The starting design is a nanobody that sits across the helices and strands of an archaeal PadR family transcriptional regulator, using CDR2, CDR3 and part of its framework.

Target sequence: MLCVSAICMCGHGHGPCHYPAVGLVQLLILRVLHERPSHGYQIMDELEKMTSMKYIPEAGAVYTILRRMEERGLVTSEWKKKQSGADRRVYTLTEAGVEALKEGLKAVKTRTELMDSLVQFYDAHFAEKEEGGDA

Starting nanobody: EVQLQESGGGLVQAGGSLRLSCAASGRIESDDAMGWFRQAPGKEREFVAEINLDGGRKYYADSVKGRFTISRDNAKNTVYLQMNSLKPEDTAVYYCAAFNEFKKGRNYWGQGTQVTVSS

None of these binders has been made or assayed, so every structure and outcome here is a prediction. Residues are numbered sequentially along each chain, not by an antibody scheme.

In CDR3, the binder's Phe102 nestles among target residues Gly40, Met44, Ala59, Val62, Tyr63 and Leu66. Its neighbor Glu101 and CDR2's Glu50 both form salt bridges with target Arg89. Binder Phe37, Phe47 and Phe99 gather around target Trp79, while CDR2 lies along the helix carrying target Tyr63. Each mutant is compared with the incumbent, the best design so far.

With R57P in CDR2, the predicted interaction is essentially unaffected. Arg57 forms a salt bridge with target Glu71 but also sits near the like-charged target Arg68. Proline gives up both and only grazes target Tyr63, which loses its packing with binder Tyr59. The lost attraction and relieved repulsion may roughly cancel. The starting design stays.

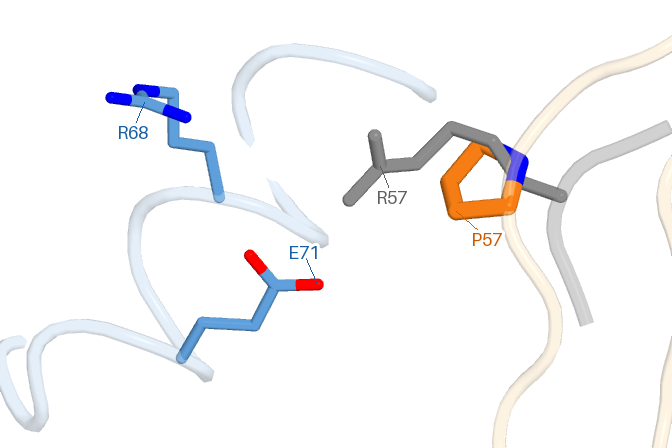
R57P near target Arg68 and Glu71, with the old side chain gray, the new one orange and target residues blue. Dashes in these pictures mark polar contacts in a single prediction; some don't hold up in repeat predictions, and the text doesn't count them.

Swapping in E101D in CDR3 is expected to give a weaker binder. Glu101 bonds backbone to backbone with target Tyr41, rests against target Arg89 and Tyr91, salt-bridges the former and hydrogen-bonds to the latter. Aspartate keeps only the backbone bond. It has the same charge but is one methylene shorter, apparently too short to reach.

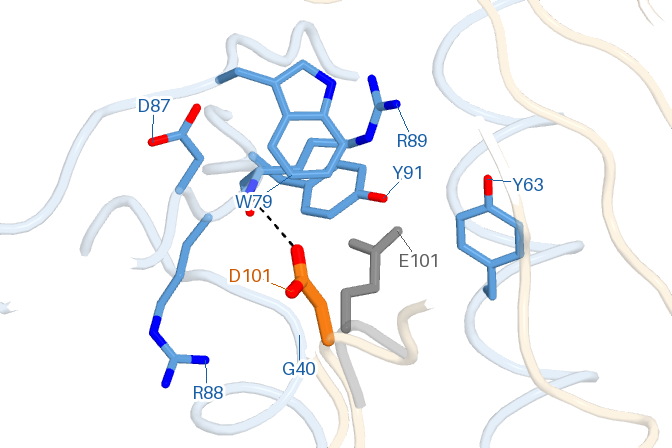
E101D with target Arg89, Tyr91 and their neighbors.

The double mutant N52Y plus E101V is classed as strongly affinity-reducing in the prediction. In the incumbent, CDR2's Asn52 lies against target Tyr63 and Glu101 holds target Arg89 and Tyr91. The mutant cannot be placed reliably, so it has no contacts to interpret. Valine cannot make a salt bridge, but either substitution could be responsible.

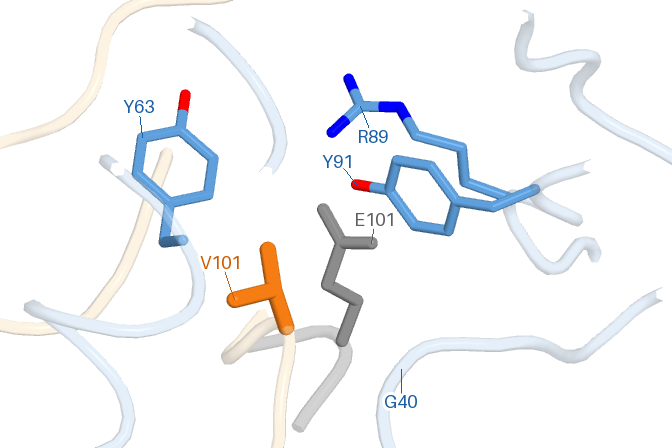
E101V, overlaid on the incumbent's pose, with target Gly40, Tyr63, Arg89 and Tyr91.

The modelled interaction is about the same with F102L, which is not adopted. Leucine still touches target Gly40, Ala59, Val62 and Tyr63 but no longer reaches Met44 or Leu66, while binder Glu101 picks up contact with target Tyr63. A smaller hydrophobic side chain seems to fill enough of this pocket.

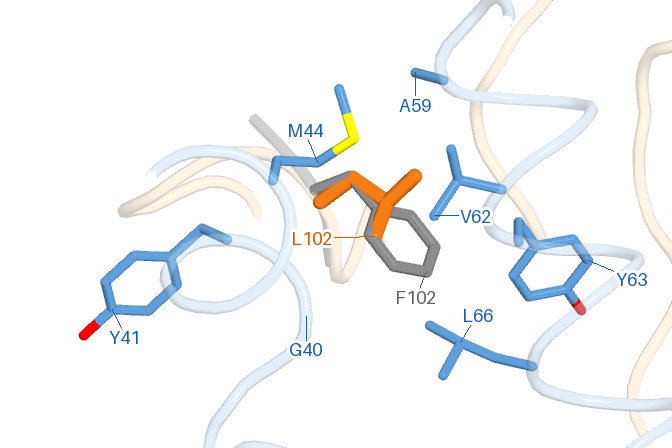
F102L among target Gly40, Met44, Ala59, Val62, Tyr63 and Leu66.

N52A leaves the nanobody a stronger predicted binder and becomes the incumbent. Alanine rests against target Tyr63 just as asparagine does, so the contacts do not explain the gain. One possibility is that the amide costs something to desolvate without earning a hydrogen bond to the target.

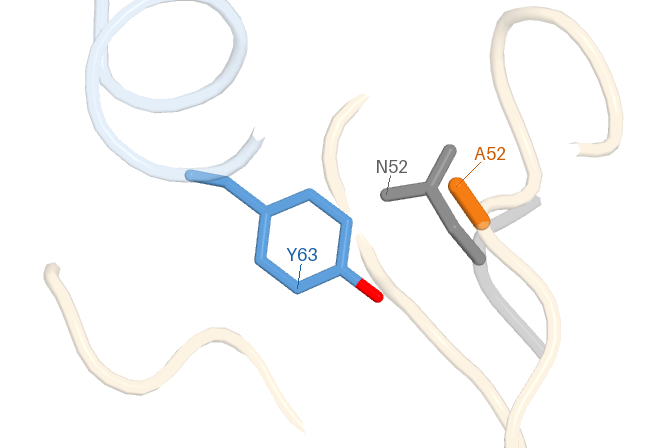
N52A beside target Tyr63.

N107Q in CDR3 is computed to be affinity-enhancing and is carried forward with Ala52. In the incumbent, Asn107 touches Ala86 in a target loop and hydrogen-bonds to the backbone of target Asp87. Glutamine keeps both contacts and also packs against Asp87. Its extra methylene plausibly improves the fit while preserving the amide.

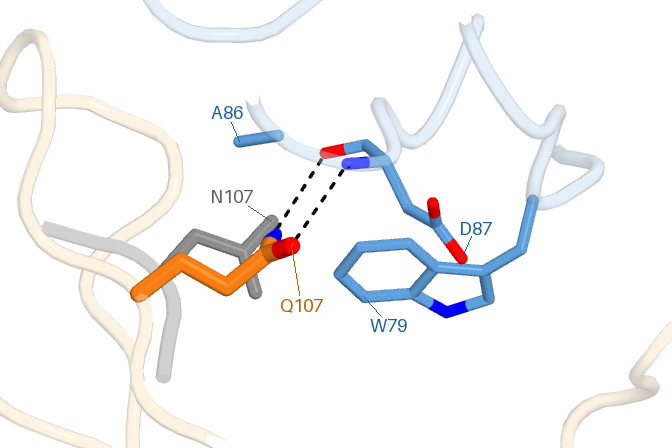
N107Q with target Trp79, Ala86 and Asp87.

When E101D is made on this background, the predicted interaction suffers badly. Again the backbone bond to target Tyr41 survives while the contacts with target Arg89 and Tyr91 disappear. The same loss on two backgrounds supports the idea that this carboxylate needs glutamate's reach.

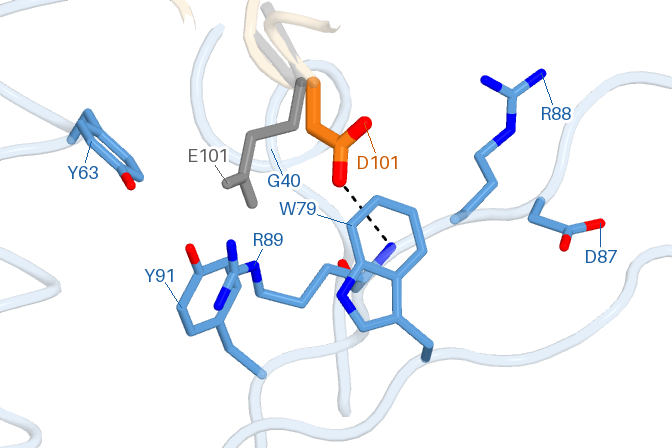
E101D shown with target Tyr63, Trp79, Arg89 and Tyr91.

Putting in Q107D is predicted to weaken binding. Aspartate still touches target Ala86 but loses both the packing and the backbone hydrogen bond at target Asp87. A carboxylate cannot donate a hydrogen bond as an amide does, and it may also be repelled by that acidic residue.

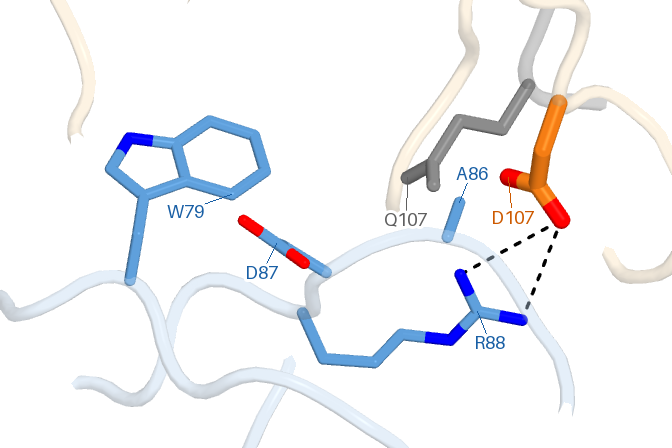
Q107D near target Trp79, Ala86, Asp87 and Arg88.

For E50D in CDR2, the computed verdict is affinity-reducing. Aspartate keeps the salt bridge to target Arg89 but loses glutamate's hydrogen bond and packing with target Tyr63. Elsewhere, binder Arg57 gains contact with target Arg67, and binder Tyr59 touches and hydrogen-bonds to target Glu70, evidently without making up the difference.

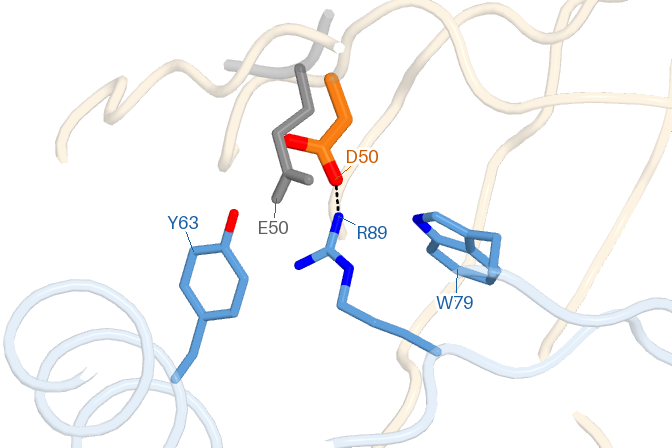
E50D with target Tyr63, Trp79 and Arg89.

The modelled interaction suffers with Q107W. Tryptophan covers target Ala86 and Asp87 and also reaches target Trp79, yet the hydrogen bond to the Asp87 backbone is gone. Together with Q107D, this suggests that the bond matters more here than added surface does. Gln107 stays.

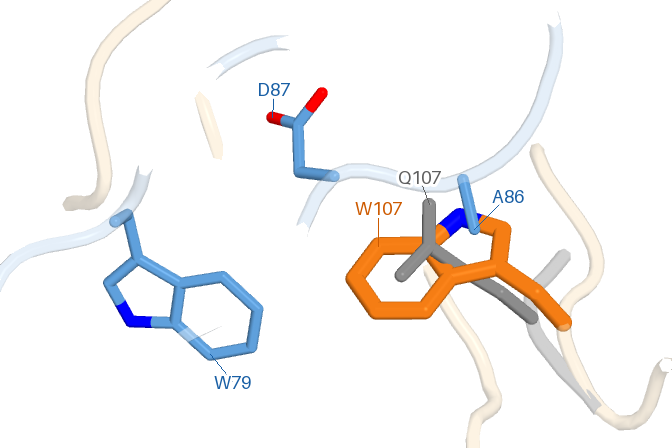
Q107W against target Trp79, Ala86 and Asp87.

Combining D31L in CDR1 with A52F is expected to leave a much weaker binder. Beforehand, Asp31 just brushes target Ala59 and Gly60, and Ala52 sits on target Tyr63; afterwards, no trustworthy binding mode emerges. An aromatic ring at 52 may fit poorly, as the mutant containing N52Y also suggests, but neither mutant isolates that substitution.

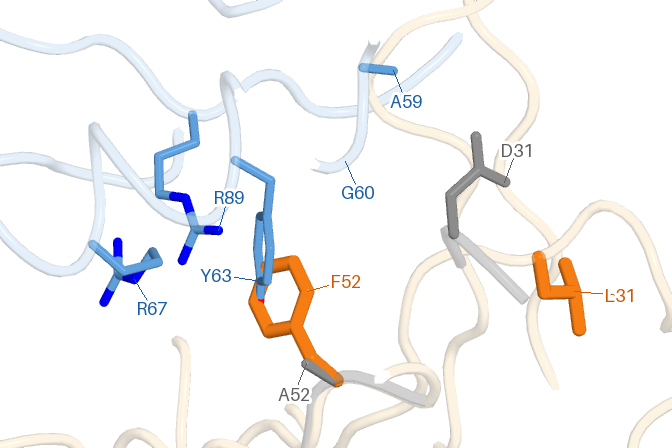
A52F and D31L, overlaid on the incumbent's pose, near target Ala59, Gly60, Tyr63 and Arg67.

A52R together with R57E is classed as affinity-enhancing in the prediction, and both join Gln107 in the new incumbent. Arg52 keeps the contact with target Tyr63, so this position need not be small. Arg57 only skims target Glu71 in the outgoing incumbent, whereas Glu57 lies against target Tyr63 and hydrogen-bonds to target Thr64. Binder Tyr59 gains a hydrogen bond to target Arg67, although Glu101 loses its packing with target Tyr91. An acid may suit a helix bearing Arg67 and Arg68, but the credit belongs to the pair.

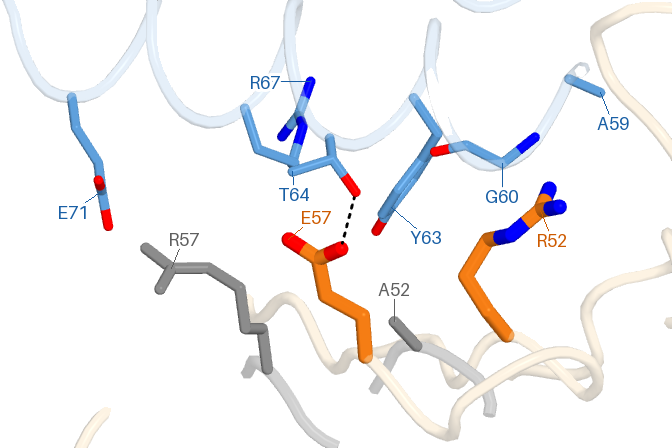
R57E and A52R with target Tyr63, Thr64, Arg67 and Glu71.

With R52E, the predicted interaction suffers severely. Glutamate still touches target Tyr63, but its neighbors let go: binder Glu50 stops packing against that ring, and binder Glu57 and Tyr59 lose their hydrogen bonds to target Thr64 and Arg67, respectively. Another acid near Glu50 and Glu57 probably unsettles CDR2 through repulsion.

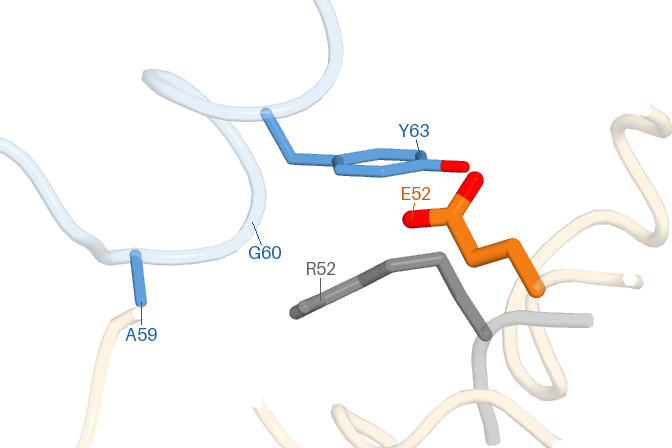
R52E beside target Ala59, Gly60 and Tyr63.

Swapping in R52N and E57R, which restores the starting CDR2, gives a weaker predicted binder. Asn52 maintains contact with target Tyr63. Arg57 trades the contacts with target Tyr63 and Thr64 for the Glu71 salt bridge, which again puts it near target Arg68. Binder Tyr59 loses its bond to target Arg67, and renewed packing of Tyr59 on target Tyr63 and Glu101 on target Tyr91 does not appear to compensate.

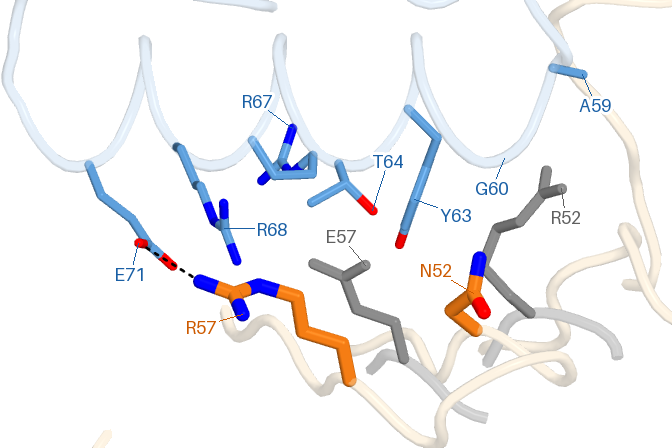
E57R and R52N with target Tyr63, Thr64, Arg67, Arg68 and Glu71.

F99W in CDR3 is computed to be affinity-neutral, so phenylalanine stays. Either ring lies against target Trp79, and the mutant adds contact between the binder's framework Trp109 and target Asp87. The site seems to accept a larger aromatic without rewarding it.

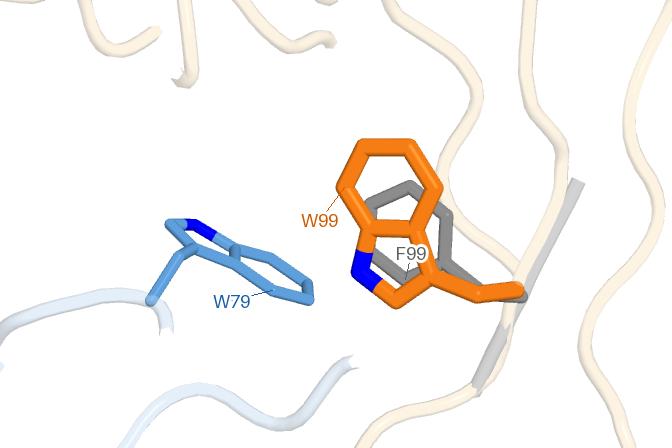
F99W next to target Trp79.

The modelled interaction suffers greatly when R52K is paired with E101F. The incumbent has Arg52 on target Tyr63 and Glu101 engaging target Tyr41, Arg89 and Tyr91, but the mutant's placement is too uncertain for comparison. Losing the carboxylate is the likelier cause, given E101D, though lysine's contribution cannot be separated.

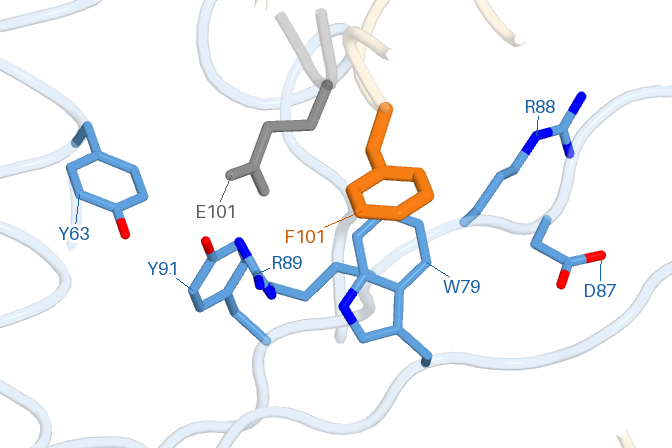
E101F, overlaid on the incumbent's pose, with target Tyr63, Trp79, Arg89 and Tyr91.

Introducing E50D with F102W is expected to make a far weaker binder. Tryptophan touches the same pocket residues as phenylalanine. Asp50 keeps the salt bridge to target Arg89 and, this time, the hydrogen bond to target Tyr63, but loses packing against that ring. Binder Tyr59 also loses its bond to target Arg67. These modest changes do not fully explain so large a drop. E50D is unfavorable alone on an earlier background, and the bulkier tryptophan may add strain.

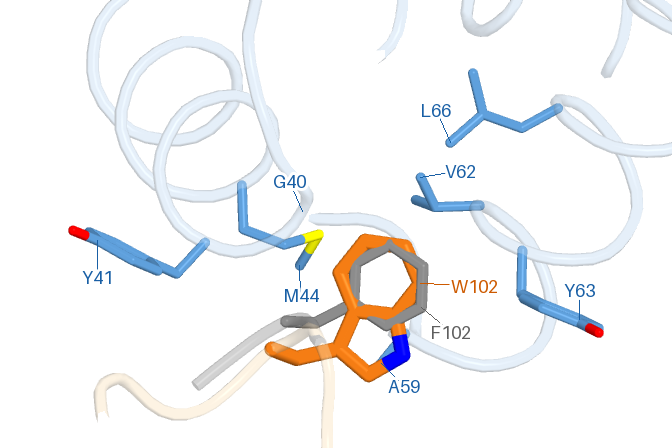
F102W among target Gly40, Met44, Ala59, Val62, Tyr63 and Leu66.

The best design overall carries N52R, R57E and N107Q relative to the start. It is predicted to bind far better than the starting nanobody, and its interface is modelled with confidence.

Final nanobody: EVQLQESGGGLVQAGGSLRLSCAASGRIESDDAMGWFRQAPGKEREFVAEIRLDGGEKYYADSVKGRFTISRDNAKNTVYLQMNSLKPEDTAVYYCAAFNEFKKGRQYWGQGTQVTVSS

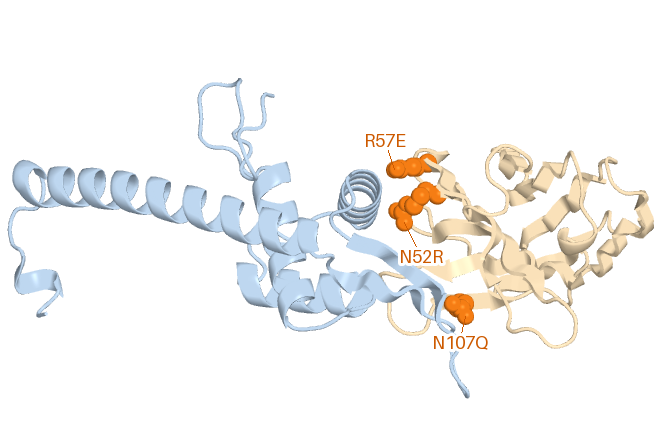
The whole final complex, with the target pale blue, the binder pale orange and the side chains that differ from the start as orange spheres.

For this target, the predictions favor glutamates at binder positions 50 and 101, both paired with target Arg89 and long enough to engage target Tyr63 and Tyr91, respectively. They favor a hydrophobic side chain at 102 in the helical pocket, where phenylalanine and leucine do about equally well. Aromatics surround target Trp79, with phenylalanine or tryptophan acceptable at binder position 99, while Phe37 and Phe47 are never varied. At 107, the preference is for an amide that bonds to the backbone of target Asp87, with glutamine ahead of asparagine. Along the target's Tyr63 helix, the favored combination is binder Arg52 with Glu57, alongside Tyr59 bonding to target Arg67.

The predictions argue against shortening either Glu50 or Glu101 to aspartate, placing an acid at 52 alongside Glu57, or replacing the amide at 107 with aspartate or tryptophan. Aromatics at 52, hydrophobic residues at 101 and tryptophan at 102 also look risky, though the evidence against them comes only from double mutants.